# Reading a nanobody interface with a recombinase family protein

The starting design was a 121-residue nanobody set against a largely helical patch of a recombinase family protein from Actinomycetota. All structures and binding outcomes described here were computed predictions, not measurements.

Target sequence, possibly a single domain of the protein: MKPLMYGYVRVADEAQDDEINQTEGALRSFADTEGYCYATTFYEHQSGSHAAFEELTEELQRADAHYVVVLSLDHVSRHPLLRSHMLRRLEAHANALVLTVEP

Starting nanobody: QWQLVESGGGLVQAGGSLRLSCTASGFTFSRYLNAWYRQTAGNEREWVAFILTERYLDYAKSVKGRFTISRDNAKNTVYLQMNSLKPEDTAVYYCATSDPYSSTSEEEYYWGQGTPVTVSS

The two are predicted to dock like this:
């Protein structure tokens, strides 16, 4: 059985539905190509919030899942200190790794 | 216009404590990442700690367990409580603020002027 993979998308304030759909499509295509079962996408809408990231972490724990895909690490955070900390939180709390579609 | 004002630096004996403060004006800390950096003579600025929220904070290995970062949003102030100070902690300490959600620039910091800390043996 293919391992579960969850998507995470940080929605920019000005993002249009087409951009969001294209991003999710890229994540699903990555999962299919790389041999994962794509479960669902978590969307971070609110500026200054990590609510969706924390919900994702809880879902990974509930499902005993270990893989997250993002378009790029900028979706986690553009800030290197915060990004590094968020990646470590996923590993520590859910034993999960973030994979990127774009290098 | 944005301003960051540090205070609380000074001279302290090894093993002692200091509490640094950084108060912002012209903007609200609540959505910004606040960090402390320090710089010794002849070296680049070294990251010490950051806080974004109570769940999202971290420390450099050299200070973990001795320093505590915190923020009081009502006072628009971030603190660095420095305990068990060592001579190696002697530096100018800088408060820095960044918008971690900016779409245009990653690592762009707004800096305070610094507060000197000297730890004597």
């Amino acid at each position: 059985m293919k391992p579960l993979m969850y998507g995470y998308v940080r929605v920019a304030d000005e993002a249009q539905d087409d951009e969001i759909n294209q991003t999710e499509g890229a994540l699903r295509s990555f999962a299919d190509t790389e041999g994962y079962c794509y479960a669902t996408t978590f969307y971070e809408h609110q500026s200054g919030s990590h609510a969706a990231f924390e919900e994702l972490t809880e879902e990974l724990q509930r499902a005993d899942a270990h893989y997250v895909v993002v378009l790029s690490l900028d979706h986690v955070s553009r800030h290197p200190l915060l990004r590094s900390h968020m990646l470590r939180r996923l590993e520590a709390h859910a034993n999960a790794l973030v994979l990127t579609v774009e290098p | 216009q944005w301003q960051l004002v540090e205070s609380g630096g000074g001279l302290v004996q090894a093993g002692g404590s200091l509490r640094l403060s950084c108060t912002a004006s012209g903007f609200t800390f609540s959505r910004y990442l606040n960090a402390w950096y320090r710089q010794t003579a002849g070296n680049e600025r070294e990251w010490v700690a950051f806080i974004l929220t109570e769940r999202y904070l971290d420390y450099a290995k050299s200070v973990k367990g001795r320093f505590t970062i915190s923020r009081d949003n009502a006072k628009n102030t971030v603190y660095l409580q420095m305990n068990s100070l060592k001579p190696e902690d002697t530096a100018v300490y800088y408060c820095a603020t960044s918008d971690p959600y900016s779409s245009t620039s990653e690592e762009e910091y707004y800096w305070g002027q610094g507060t000197p800390v000297t730890v004597s043996s």

Residues are numbered sequentially along each chain, not by an antibody scheme. In the binder's second recognition loop, CDR2, Tyr56 lay among target His50, Glu54, Leu82, His85, Met86 and Arg89, while Arg55 and Asp58 formed salt bridges with target Glu54 and Arg88, respectively. Binder Trp47, Phe50 and Leu52 together covered target Leu81 and Leu82. Leu33 of CDR1 and Tyr109 of CDR3 met target His79, and binder Tyr101 reached target Arg10, Gly48 and His50.

Each variant was built on the current lead, the best design up to that point, and compared with it.

## The binder loops around target His79 and His85

Asp58→Phe + Tyr101→Asn + Ser102→Asp was predicted to be damaging. Binder Asp58 had paired with target Arg88 and hydrogen-bonded to His85, and a phenylalanine side chain can do neither. Asparagine also lacks the ring that Tyr101 had laid against target Arg10 and His50. Either loss could have mattered, but the variant could not be placed reliably, leaving its new contacts unknown.

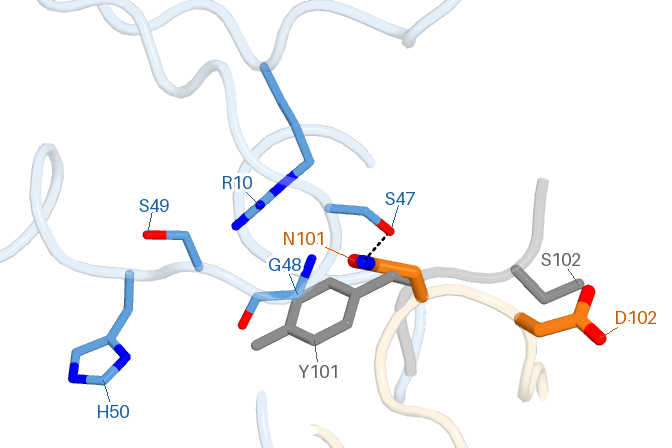
Tyr101→Asn + Ser102→Asp near target Arg10, Gly48 and His50, with old side chains gray, new ones orange and target residues blue. Each close-up shows one of several predicted models, with close polar atoms joined by dashes; the description keeps to bonds found in a majority of the models.

With Tyr56→Lys + Pro100→Gly + Tyr109→Arg, predicted affinity decreased sharply, and no dependable binding position emerged. Two aromatic side chains that had hydrogen-bonded to target Glu54 and His79 became flexible cations, plausibly a poor match for this arginine-rich site. Trading proline for glycine may also have loosened CDR3.

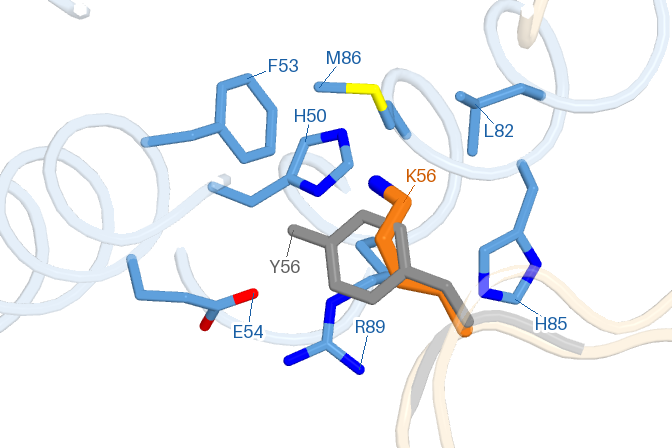
Tyr56→Lys, overlaid on the earlier pose, among target His50, Glu54, His85 and Arg89.

The modelled interface deteriorated with Leu33→Phe + Ser98→Thr. Binder Leu33 had rested against target His79, which Ser98 only grazed. Both replacements are larger and might have crowded that histidine, although the variant's placement was too uncertain to show it.

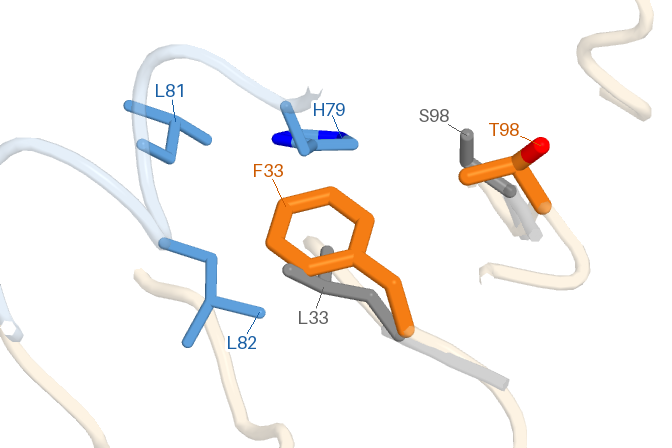
Leu33→Phe + Ser98→Thr, overlaid on the earlier pose, beside target His79, Leu81 and Leu82.

Asp58→Ile + Tyr109→Ser was predicted to be severely damaging. Isoleucine offers no charge to target Arg88, and serine is probably too short to reproduce the tyrosine's packing and hydrogen bond at target His79. Weakening two separate parts of the interface may explain why no convincing complex formed.

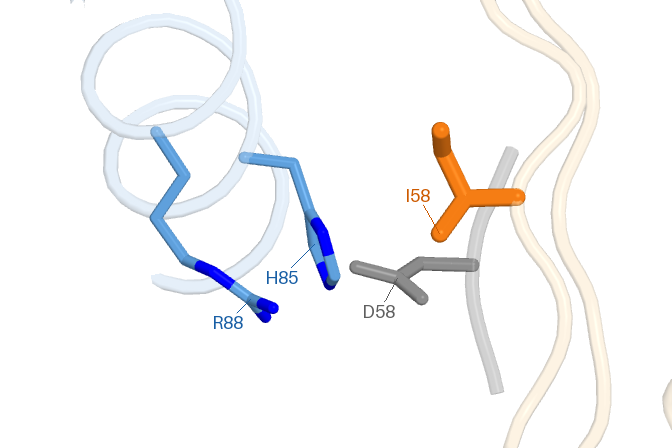
Asp58→Ile beside target His85 and Arg88.

Predicted affinity decreased for Leu57→Tyr + Pro100→Ser + Tyr101→Gln. Binder Leu57 and Pro100 had made only glancing contact, so the obvious loss was the Tyr101 ring against target Arg10, Gly48 and His50. Proline can shape a loop while touching little, however, and without a reliable structure the cause stayed open.

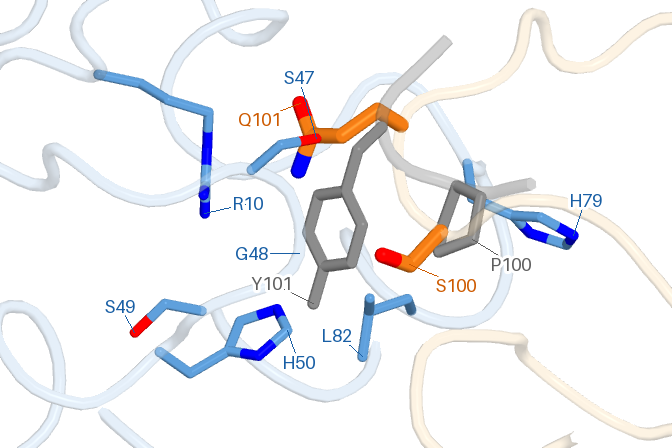
Tyr101→Gln + Pro100→Ser near target Arg10, His50, His79 and Leu82.

Under Leu33→Asn + Leu57→Gln + Ser103→Glu, the modelled interface deteriorated greatly. Asparagine is close to leucine in size but polar, so it may have packed less well against target His79. Binder Ser103 had brushed target Arg78, making a glutamate look attractive, but there was no trustworthy pose in which to look for a salt bridge.

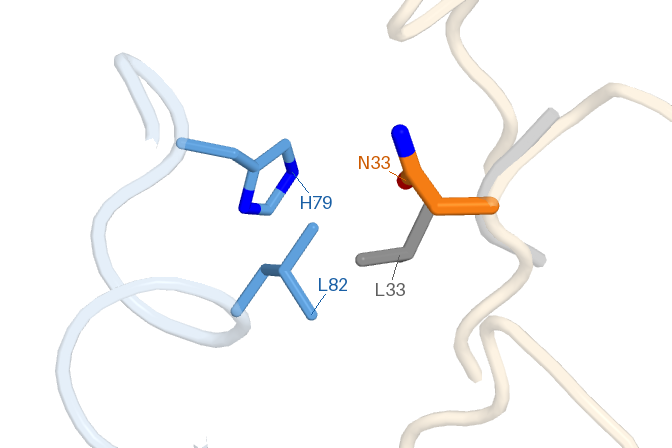
Leu33→Asn, overlaid on the earlier pose, near target His79 and Leu82.

## CDR2 against the target helices

Arg31→Tyr + Asp58→Glu was predicted to be damaging, and its binding position was uncertain. The old contacts do not explain this: binder Arg31 had no persistent partner, and glutamate retains the charge that suited target Arg88. Because the mutations came together, neither could be blamed alone.

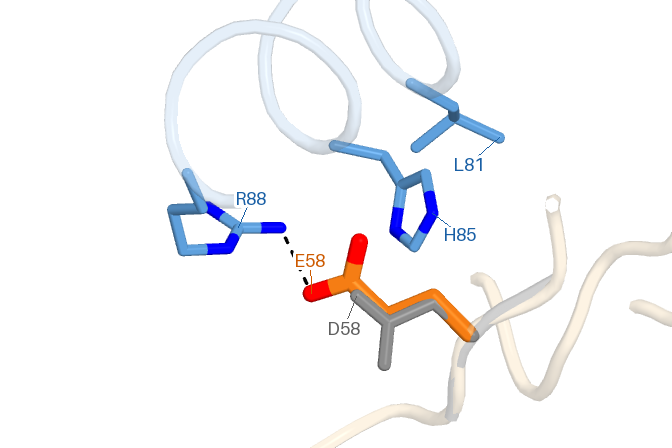
Asp58→Glu near target Leu81, His85 and Arg88.

Arg55→Trp + Tyr56→His + Leu57→Ile was predicted to be tolerated, roughly matching the current lead without replacing it. Binder position 55 lost its salt bridge to target Glu54 but also stopped holding a positive charge near target Arg89, effects that may have offset each other. The smaller His56 gave up target His50, Glu54 and Leu82, yet stayed against His85, Met86 and Arg89 and hydrogen-bonded to His85. Binder Ile57 remained as peripheral as the leucine had been.

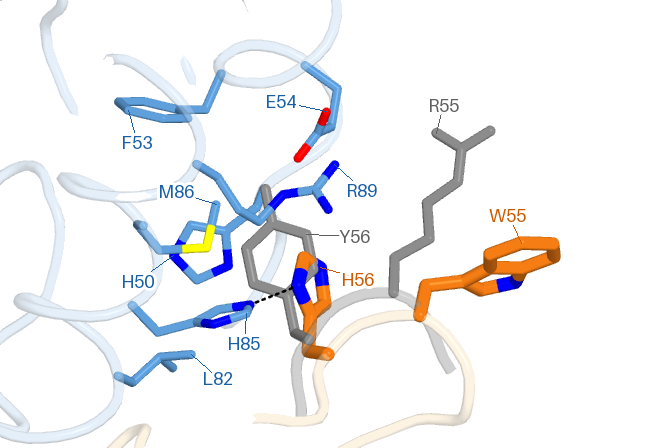
Tyr56→His + Arg55→Trp among target Glu54, His85, Met86 and Arg89.

Phe50→Ile + Tyr56→Phe brought a large decrease in predicted affinity, with no clear docking arrangement. Isoleucine removed the ring lying on target Leu81 and His85, while phenylalanine removed the hydroxyl suited to bonding with target Glu54. Since the preceding variant had managed without that bond, suspicion falls on binder position 50, though position 56 may also need some polar group.

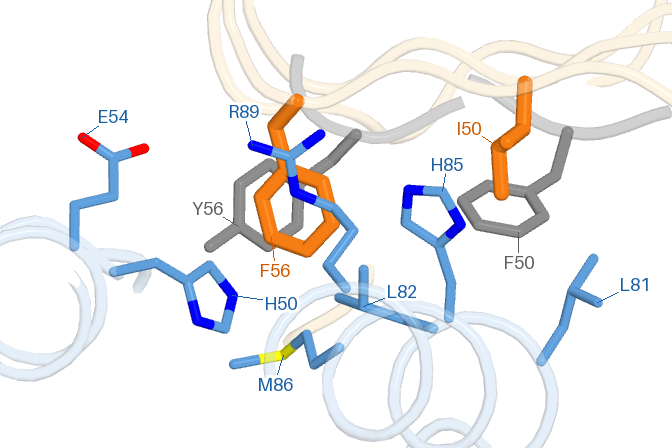
Tyr56→Phe + Phe50→Ile near target Glu54, Leu81, Leu82 and His85.

The pair Asp58→Pro + Glu107→Arg was predicted to be highly damaging. Proline cannot reproduce the aspartate's bonds to target His85 and Arg88, and it may have distorted the backbone. Binder Glu107 had no lasting contact, but reversing its charge made the nanobody more positive opposite a basic site. The new contacts could not be established.

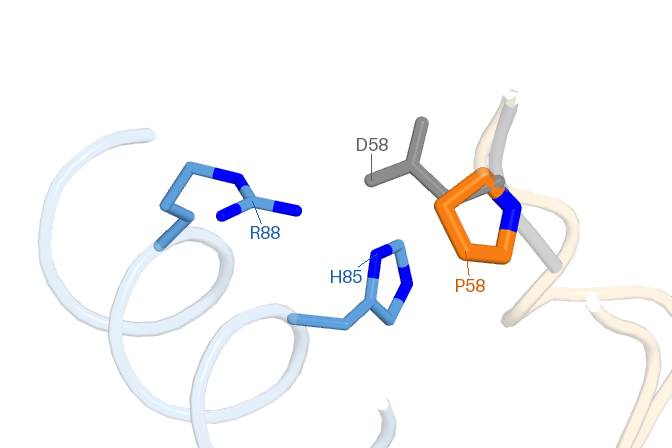
Asp58→Pro, overlaid on the earlier pose, beside target His85 and Arg88.

## CDR1, CDR3 and the target loops

Phe29→Leu + Ser102→Asp was predicted to be advantageous and became the current lead. The contacts offer little explanation. Binder position 29 had no steady partner before or after, Asp102 lost the serine's light touch on target Arg78, and binder Tyr109 lost its hydrogen bond to target His79. An indirect effect on loop shape or overall charge is possible.

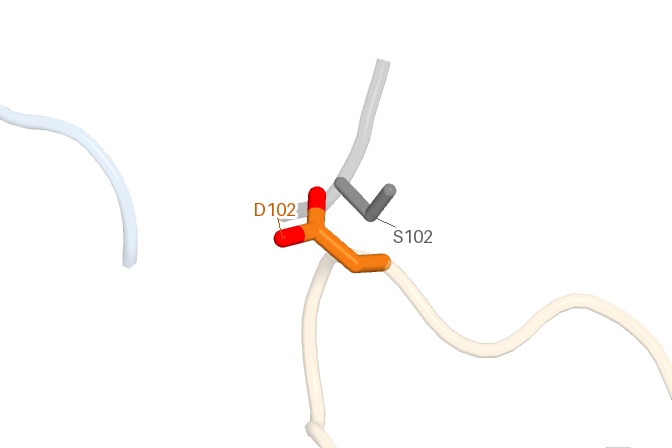
Ser102→Asp, with no target residue near enough to be drawn.

With Leu33→Ser + Leu52→Ile + Tyr109→Phe, the modelled interface deteriorated severely and lacked a dependable pose. Serine removed much of the nonpolar surface facing target His79, and isoleucine's different branching may have altered the fit against target Leu82. Binder Tyr109 only skimmed the target in the current lead, so the cost of losing its hydroxyl was unclear.

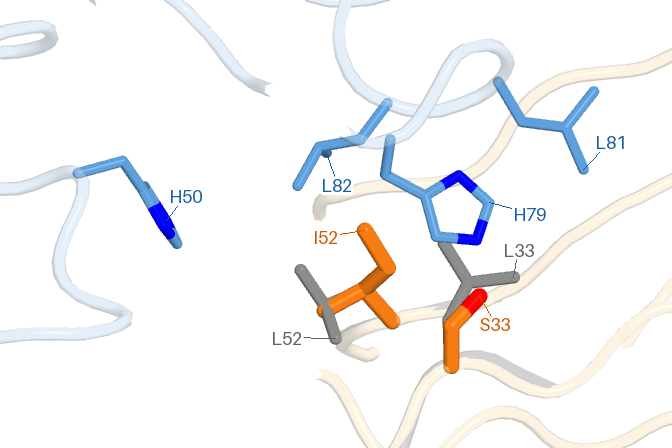
Leu52→Ile + Leu33→Ser, overlaid on the earlier pose, near target His50, His79 and Leu82.

Predicted affinity increased with Tyr101→Trp + Asp102→Glu, and both mutations were carried forward. In the previous lead, Tyr101 had engaged target Gly48. The larger tryptophan instead lay against target Arg10, His45 and Gln46, hydrogen-bonding to Gln46 and, through a backbone contact, to Arg10. Binder Glu102 also bonded to Gln46, perhaps thanks to its extra length. Elsewhere, binder Arg55 gained a backbone hydrogen bond with target Arg89, while Tyr56 left target Leu82.

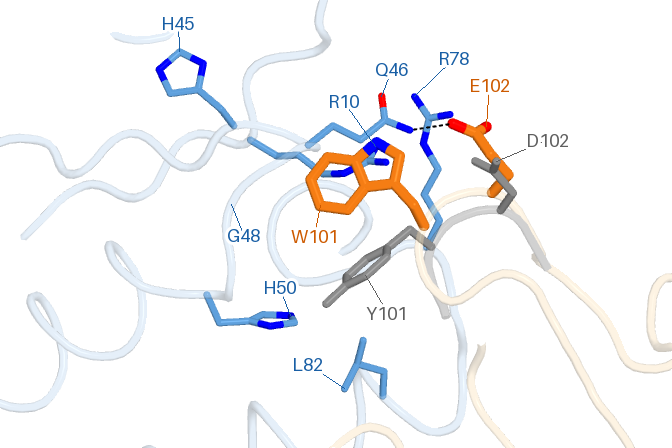
Tyr101→Trp + Asp102→Glu near target Arg10, His45, Gln46 and Gly48.

For Leu33→His + Ser103→Asp, predicted affinity decreased steeply. A polar ring replaced the leucine against target His79, and a charge replaced a serine at the edge of target Arg78 and His79. No reliable complex was obtained, but the result fitted a preference for leucine at binder position 33, a neutral residue at 103, or both.

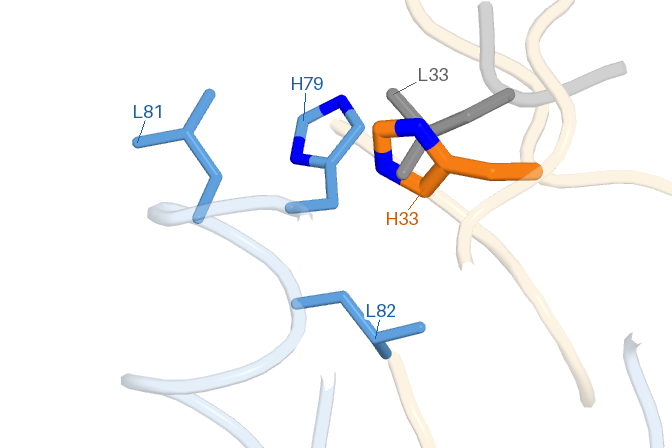
Leu33→His beside target His79, Leu81 and Leu82.

The modelled interface improved with Thr53→Asp + Asp58→Glu + Trp101→Tyr, which became the current lead. Binder Asp53 hydrogen-bonded to target His50, whereas threonine had lacked a stable partner. Glu58 kept the bonds to target His85 and Arg88, though it no longer packed against His85.

The restored Tyr101 left target His45 and Gln46 to settle among Arg10, Gly48, Ser49, Ser77 and Leu82. It hydrogen-bonded to target His50, and its backbone paired with that of target Arg78. Binder Pro100 and Ser103 added backbone hydrogen bonds with target Ser77 and His79, and Tyr56 regained target Met86. This closer pairing of CDR3 with the target loop plausibly helped, but no single mutation could take the credit.

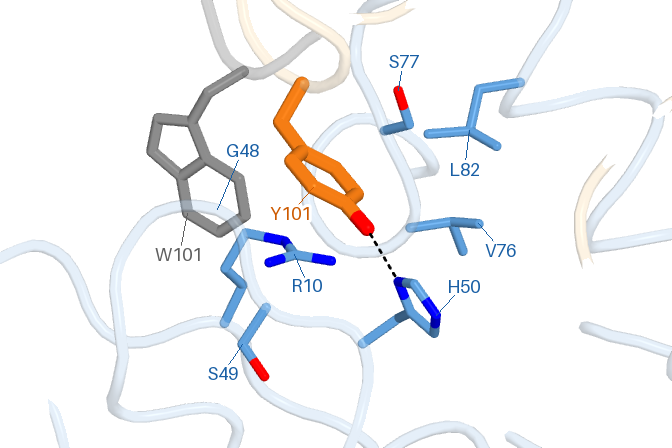
Trp101→Tyr among target Arg10, Gly48, Ser49, His50, Ser77 and Leu82.

## Polar contacts and packing across CDR2 and CDR3

Asp53→Gly + Thr104→Asn was predicted to be damaging. Glycine lost the hydrogen bond to target His50, whereas asparagine rested on target Arg78 as threonine had, making position 53 the likelier cause. Binder Arg55 also lost its backbone bond with target Arg89, and renewed contact between Tyr56 and target Leu82 apparently did not compensate.

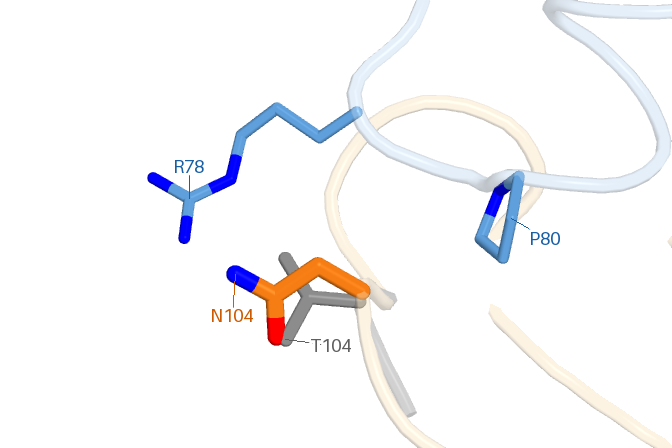
Thr104→Asn beside target Arg78 and Pro80.

Glu58→Asp + Ser103→Asn decreased predicted affinity. Aspartate still bonded to target His85 and Arg88, but Asn103 lost the serine's backbone pairing with target His79. Binder Pro100 and Tyr101 also lost hydrogen bonds to target Ser77 and His50, amid some reshuffled packing. This suggests disturbance of CDR3: even a backbone bond can depend on a side chain that lets the loop approach closely.

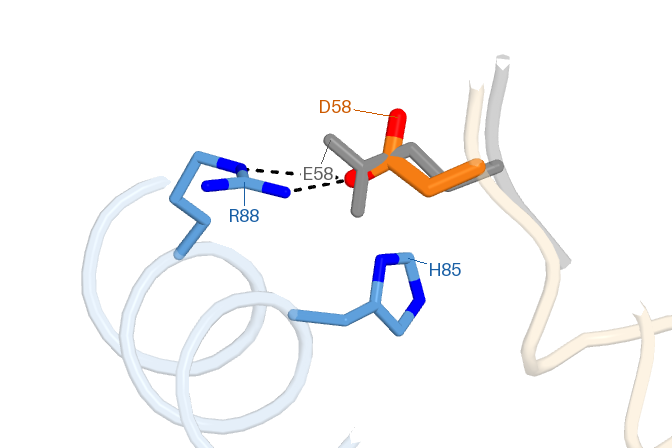
Glu58→Asp beside target His85 and Arg88.

After Ser98→Ala + Ser103→Tyr, the modelled interface deteriorated. Both serines had hydrogen-bonded to target His79, and neither replacement did. Alanine has no hydroxyl, and the bulky tyrosine may have displaced the loop, since binder Tyr101 lost its backbone bond and Thr104 its packing with target Arg78. New contacts from binder Leu33 and Arg55 seemed insufficient to make up the difference.

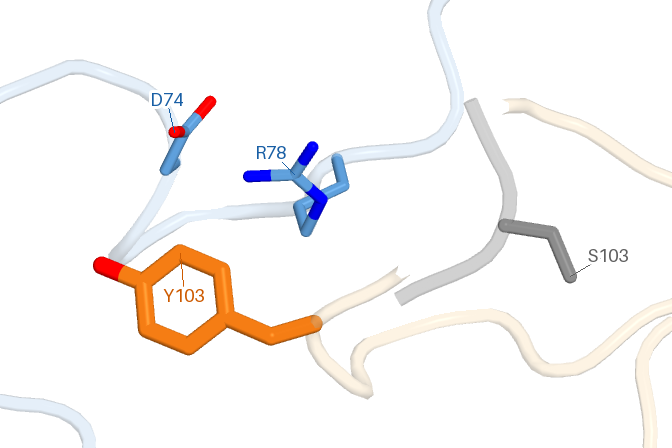
Ser103→Tyr near target Asp74 and Arg78, with the earlier binder overlaid on the new pose.

Phe50→Leu + Glu58→His was predicted to be strongly damaging. Phenylalanine had spanned target Leu81, Leu82 and His85, but leucine reached only Leu81. Histidine kept a hydrogen bond to target His85 while forfeiting the salt bridge to Arg88. Other contacts shifted too, with binder Leu33 moving from target His79 to Leu82. Reduced hydrophobic coverage and the missing charge pair may both have contributed.

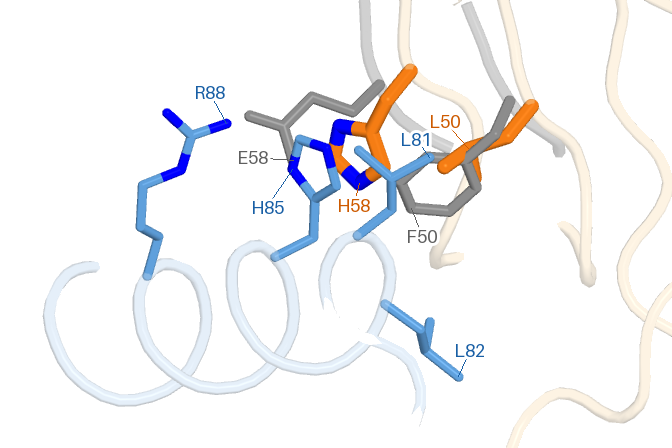
Phe50→Leu + Glu58→His against target Leu81, Leu82, His85 and Arg88.

## The whole interface

The best design overall was the lead produced by Thr53→Asp + Asp58→Glu + Trp101→Tyr. Its net changes from the start were Phe29→Leu + Thr53→Asp + Asp58→Glu + Ser102→Glu. Its predicted affinity was far higher than that of the starting design, and its interface was modelled with confidence, including a salt bridge from binder Glu102 to target Arg78.

Final nanobody: QWQLVESGGGLVQAGGSLRLSCTASGFTLSRYLNAWYRQTAGNEREWVAFILDERYLEYAKSVKGRFTISRDNAKNTVYLQMNSLKPEDTAVYYCATSDPYESTSEEEYYWGQGTPVTVSS

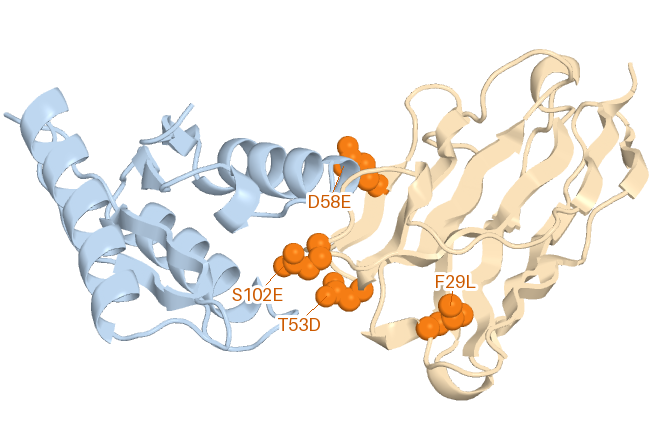
The final complex, with the target pale blue, the binder pale orange and side chains that differ from the start as orange spheres.

Every variant combined mutations, so preferences at single positions remain inferences. The predictions favor a hydrophobic centre over target Leu81 and Leu82, built from binder Trp47, Phe50 and Leu52, with Leu33 and Tyr109 against target His79. Binder position 56 appears to suit a ring that can hydrogen-bond: tyrosine was retained, and histidine was tolerated in one combination.

Around that centre, they favor acidic binder residues at 58 for target His85 and Arg88, at 53 for target His50, and at 102 for target Arg78. Either acid made the bonds at 58. In CDR3, they favor a large aromatic residue at 101, with Ser98, Pro100 and Ser103 fitting closely against target Ser77 to His79.

The changes to avoid, according to these predictions, are replacing binder Leu33 or Tyr109, removing the ring at 50 or 101, losing the negative charge at 58, and enlarging Ser103.